The starting design was a 73-residue helical minibinder lying across the helices and loops of an AAA family ATPase from Bacillota.

Target sequence: MMKTLIVLNGPMGVGKTTVGKELCRRLTPSIFLDGDWCWDLHPFSVTDATKALVMDNIRALLRRDLDCAEVDYVVFVWVLQQEETAAALLDGLDEKARILRITLDASDESLSRRVQKDIAAGLRAPDSLERSLAYQRFYPGQGTLHLSTDGRSPAQLADEIAGLVRNRAES

Starting binder sequence: MEELFERLSDLIRRYARGEIPYREAVEELRRYLERSDPEEVEAVLRELEDQFGFFEFYEAYEDLAAEIRRMIQ

On one side, binder helices 1 and 3 and the phenylalanines F52, F54 and F57 gathered around the target's W39–V46 stretch. On the other, binder Y22 and R23 made backbone hydrogen bonds to the target loop at G122 and L123, while acidic residues of helix 4 faced target R124 and R131. All structures and effects on binding described here were computed, and none was measured at the bench.

## Trial 1

F54L+A60P+D63L changed a phenylalanine resting on target W39, V46 and K51, an alanine grazing M12, and an aspartate paired with R124 and R131. The set was predicted to destabilize the complex severely, leaving no reliable pose. Proline may have disrupted helix 4, though the smaller side chain at 54 and the lost charge could also have contributed.

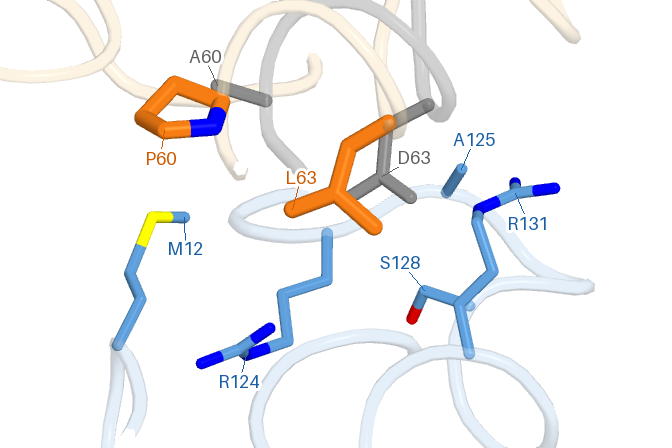
Binder changes D63L and A60P near target M12, R124 and R131, with old side chains gray, new ones orange and target residues blue. These views use one predicted model apiece and draw its polar contacts as dashes; the description keeps to bonds found in a majority of the models.

## Trial 2

In A16L+P21Y+Y22I, the alanine had skimmed target M12, the proline had touched L123, and the tyrosine had lain along L123–P126. Strong destabilization was predicted, and the binder could not be placed with confidence. Losing both a rigid proline and a broad ring plausibly spoiled the fit to this loop.

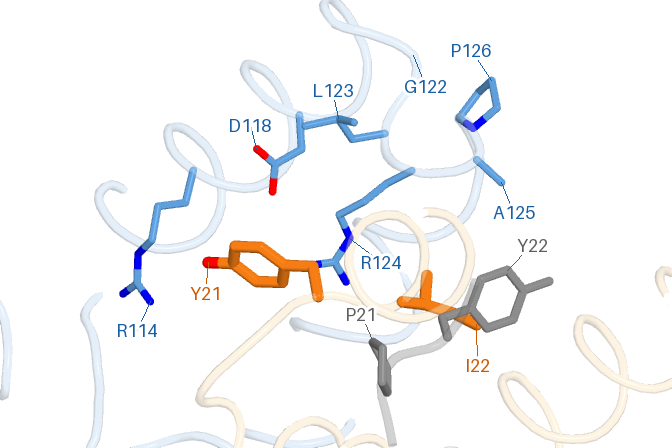
Binder Y22I and P21Y beside target G122–P126.

## Trial 3

P21A+E59R+E62I replaced the proline against target L123, the glutamate bonded to R124 and S132, and the glutamate contacting R131 and Y135. The model predicted a much less stable complex, with no dependable pose. Removing acids and adding arginine beside target arginines probably created repulsion.

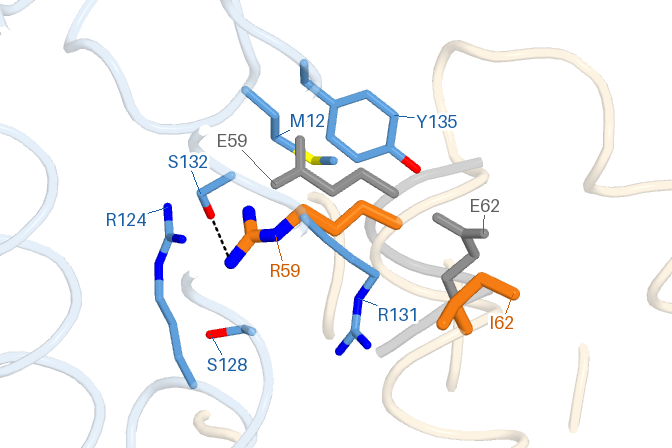
Binder E59R and E62I near target R124, R131, S132 and Y135.

## Trial 4

Before R13K+Q51E, the arginine bonded to target D40 and the W39 backbone, and the glutamine lay along F44–V46. The pair was predicted to destabilize the complex. K13 still touched F44 but bonded to the L41 backbone instead, while E51 kept only its hydrogen bond to V46. Either thinned set of contacts could explain the result.

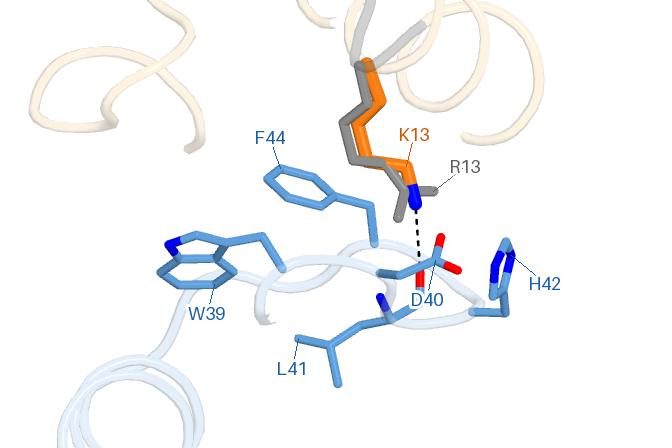
Binder R13K beside target W39, D40, L41 and F44.

## Trial 5

Y15N+E59D shortened two side chains that both reached target M12 and R124. A large loss of stability was predicted, and no convincing pose emerged. The shorter residues perhaps fell short of their partners, even though aspartate preserved the charge.

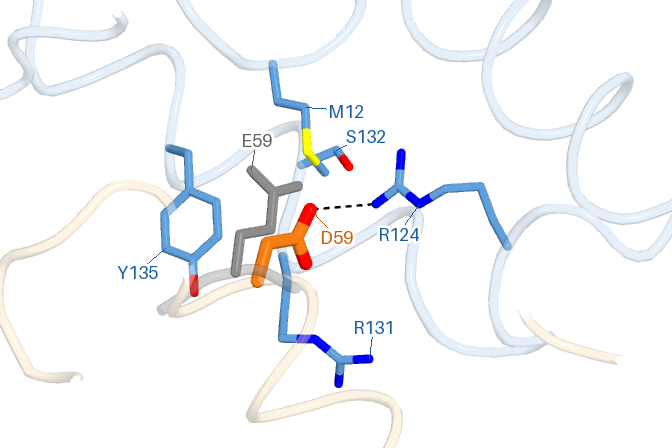
Binder E59D near target M12, R124 and S132.

## Trial 6

R13T+A66R changed the arginine spanning target W39, D40 and F44, and an alanine at the fringe of D127. Together they were predicted to destabilize the complex. T13 hardly reached F44. R66 paired with D127 but also approached the positive R131, which may have cancelled the benefit.

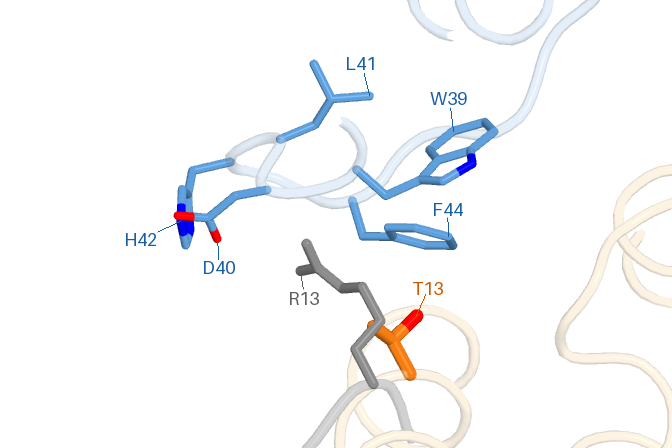
Binder R13T beside target W39, D40 and F44.

## Trial 7

Y22W+Y58E exchanged the tyrosine along target L123–P126 and another that only brushed Y135. This pair was predicted to stabilize the complex and became the running best. W22 preserved the backbone bonds and side-chain contacts, and E58 settled against Y135, although binder Y15 left M12. The larger ring may have covered the loop better, or the extra acid may have suited the nearby arginines.

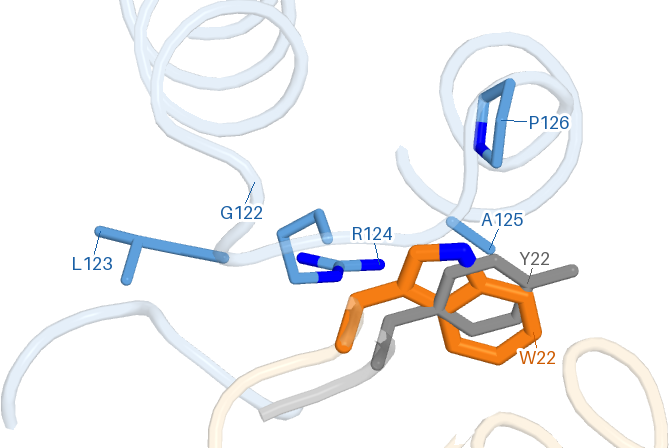
Binder Y22W against target G122–P126.

## Trial 8

E58H+E59K replaced the glutamate against target Y135 and its neighbor, which paired with R124. The prediction was a marked destabilization. H58 largely withdrew from Y135, K59 brought positive charge close to R124, and binder D63 lost its salt bridge to that arginine. Repulsion probably outweighed the contacts lysine made.

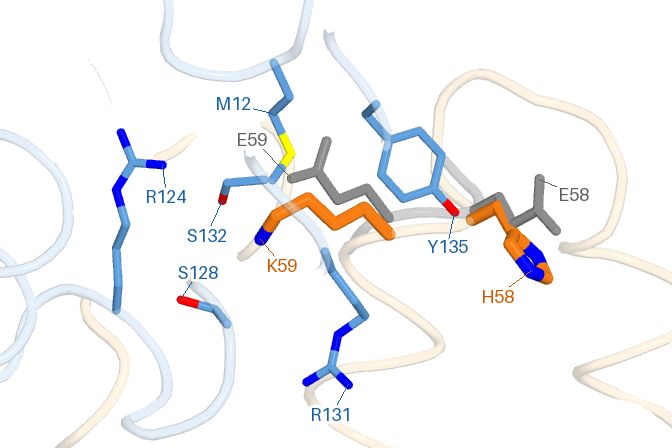
Binder E59K and E58H near target R124, R131 and Y135.

## Trial 9

R13Y+E56Y changed an arginine that now touched only target F44, and a glutamate bonded to W78 but close to the acidic D36. The complex was predicted to be destabilized. Y13 stayed on F44 and Y56 bonded to D36, but binder Q51 lost its bond to V46 and F57 left D36. The added rings may have displaced their neighbors.

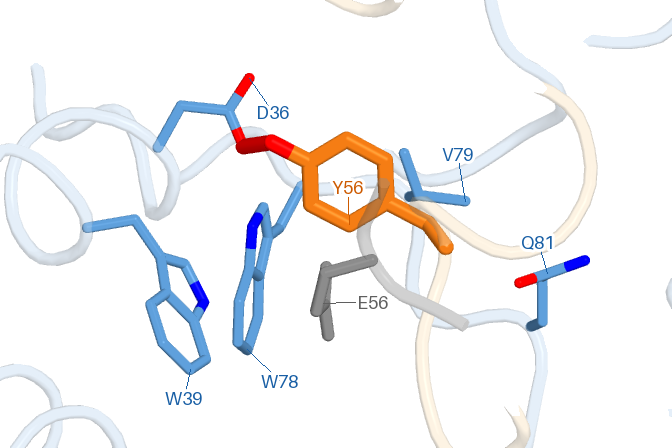
Binder E56Y among target D36, W78 and V79.

## Trial 10

S9T+A60K enlarged a serine against target F44 and the alanine grazing M12. The model predicted destabilization. T9 kept the serine's contact, whereas K60 reached M12 and R124, and binder E59 lost M12. Positive charge beside R124 was again the likely cost.

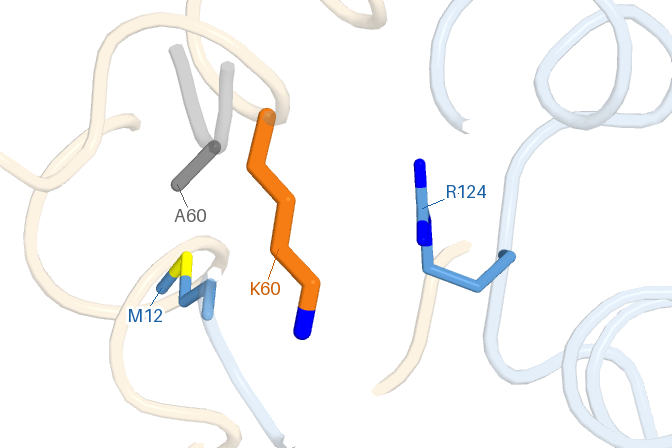
Binder A60K beside target M12 and R124.

## Trial 11

R13Y+E59Q+D63E altered the arginine on target F44, the glutamate paired with R124, and the aspartate paired with R124 and R131. Predicted stability was essentially unchanged, and the running best stayed. Y13 added contact with W39 and Q59 kept the S132 hydrogen bond. Salt bridges from 59 and 63 vanished, but binder E62 paired with R131 and R17 with D36, perhaps compensating. Position 59 could evidently go without its charge in this setting.

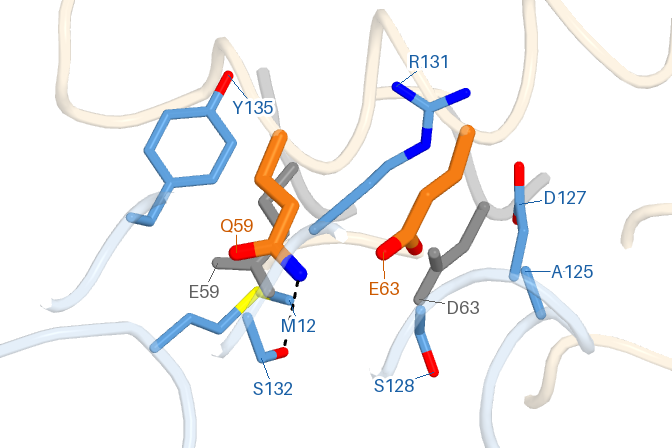
Binder E59Q and D63E near target A125, R131, S132 and Y135.

## Trial 12

In S9A+Q51E+E56Q, the serine had touched target F44, the glutamine S45 and V46, and the glutamate W78, near D36. These changes were predicted to destabilize the complex. Q56 gained a hydrogen bond to D36, but A9 and E51 nearly lost touch with the target, suggesting that the cost lay along F44–V46.

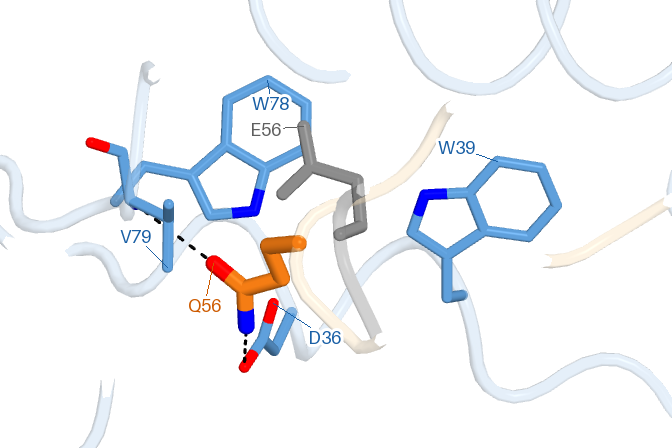
Binder E56Q near target D36, W78 and V79.

## Trial 13

R17Y+E59R replaced an arginine skimming target D36 and the glutamate bonded to R124 and S132. A less stable complex was predicted. Y17 lay against D36 and W39, but R59 lost both bonds and faced R124 with like charge, the more probable source of the penalty.

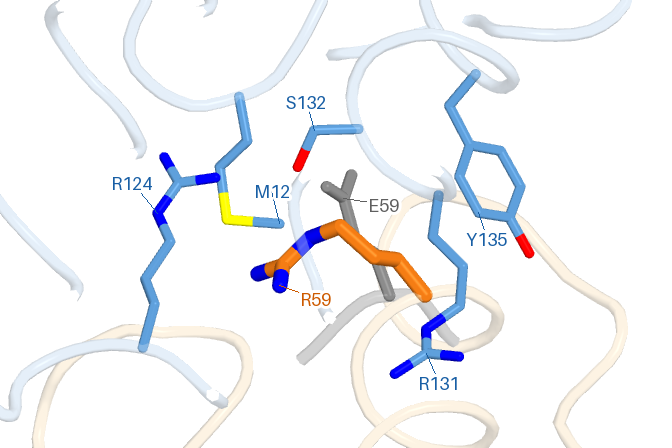
Binder E59R near target R124, S132 and Y135.

## Trial 14

F5R+R17L+E56Q changed residues marginally touching target F44 and D36, along with the glutamate between D36 and W78. The combination was predicted to stabilize the complex and was carried forward as the running best. R5 made no lasting contact, L17 rested on D36, and Q56 hydrogen-bonded to D36, W39 and, through backbone, Q81. Binder F52 and F57 gained V46, though D63 lost its bridge to R124. Relieving repulsion at D36 probably helped, but trial 12 showed that E56Q did not guarantee a gain.

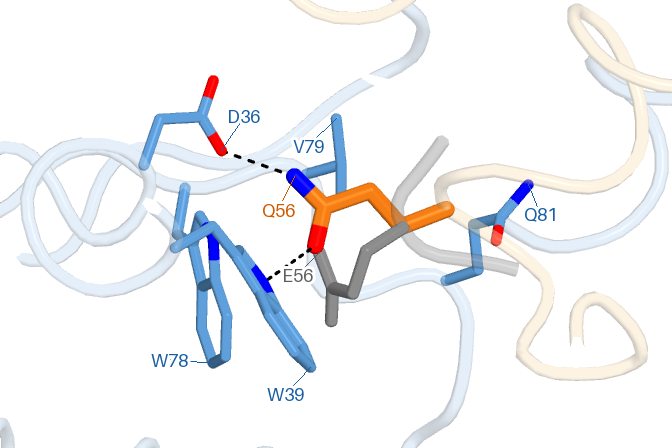
Binder E56Q among target D36, W39, V79 and Q81.

## Trial 15

E6D+R13Y changed the glutamate against target P43 and the arginine on F44, once more paired with D40. Destabilization of the complex was predicted. D6 retained P43 and Y13 touched W39 and F44, but the D40 salt bridge disappeared and binder Q51 lost S45 and its V46 bond. Those polar losses may have outweighed the aromatic contact.

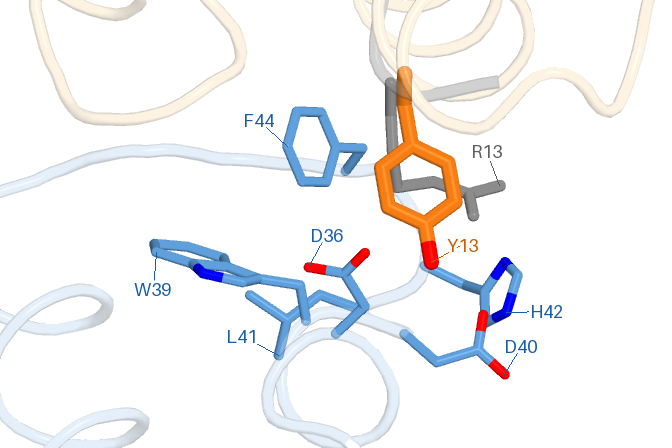
Binder R13Y beside target W39, D40 and F44.

## Trial 16

Before L17V+Q51V+F55Y, the leucine touched target D36, the glutamine held S45 and V46, and the phenylalanine lay against Q81, Q82 and F138. The trio was predicted to destabilize the complex. V17 kept its contact, but V51 could not hydrogen-bond through its side chain, and Y55 shifted to W39, V46 and K51. Losing that bond or vacating the Q81 patch could have been responsible.

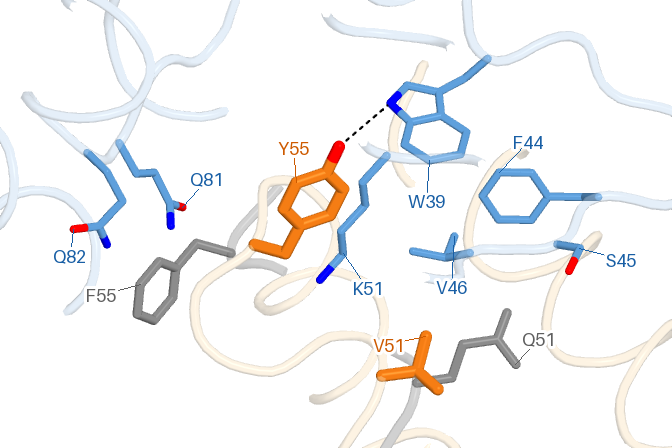
Binder F55Y and Q51V near target W39, V46, K51 and Q81.

## Trial 17

P21L+F52L+Q56M replaced the proline on target L123, the phenylalanine on F44 and V46, and the glutamine bonded to D36, W39 and Q81. The predicted destabilization was large. L21 still touched L123, but L52 lost F44, M56 made no hydrogen bonds, and binder Q51 released V46. Several supports probably weakened at once.

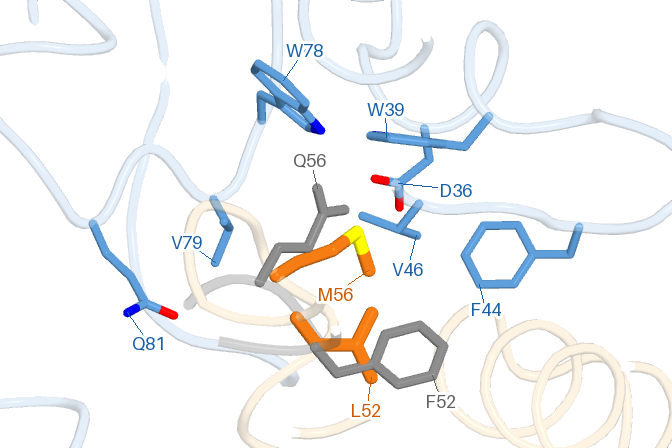
Binder Q56M and F52L near target D36, W39, F44 and V46.

## The final design

The best design came from trial 14 and carried F5R+R17L+Y22W+E56Q+Y58E. It was predicted to form a far more stable complex than the start, with a confidently modelled interface.

Final binder sequence: MEELRERLSDLIRRYALGEIPWREAVEELRRYLERSDPEEVEAVLRELEDQFGFFQFEEAYEDLAAEIRRMIQ

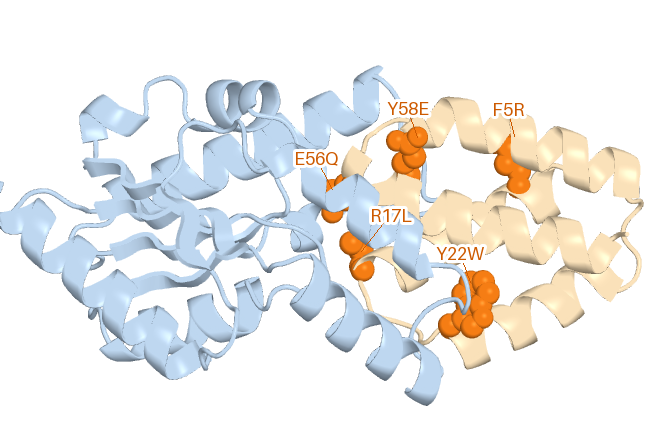
The whole final complex, with the target pale blue, the binder pale orange and side chains differing from the start as orange spheres.

## What this target wants

Every trial combined changes, so preferences at single positions remain inferences. Around target W39, F44 and V46, the predictions favored binder phenylalanines at 52, 54 and 57, with F55 toward Q81 and F138. They also favored polar partners nearby: Q51 for the V46 backbone, R13 for D40, and a neutral hydrogen-bonding Q56 beside D36.

Along target G122–P126, the preferred arrangement was proline at binder 21 and a large aromatic at 22, with backbone bonds from 22 and 23. Facing target R124, R131 and Y135, the predictions favored acids at binder 58, 59, 62 and 63, although glutamine at 59 was tolerated in one combination.

The clearest thing to avoid was positive charge near target R124, since every design with lysine or arginine at binder 59 or 60 was predicted to be less stable. Proline within helix 4, shorter side chains at 15 and 59, and replacements of P21 or Q51 also appeared only in designs that the predictions disfavored.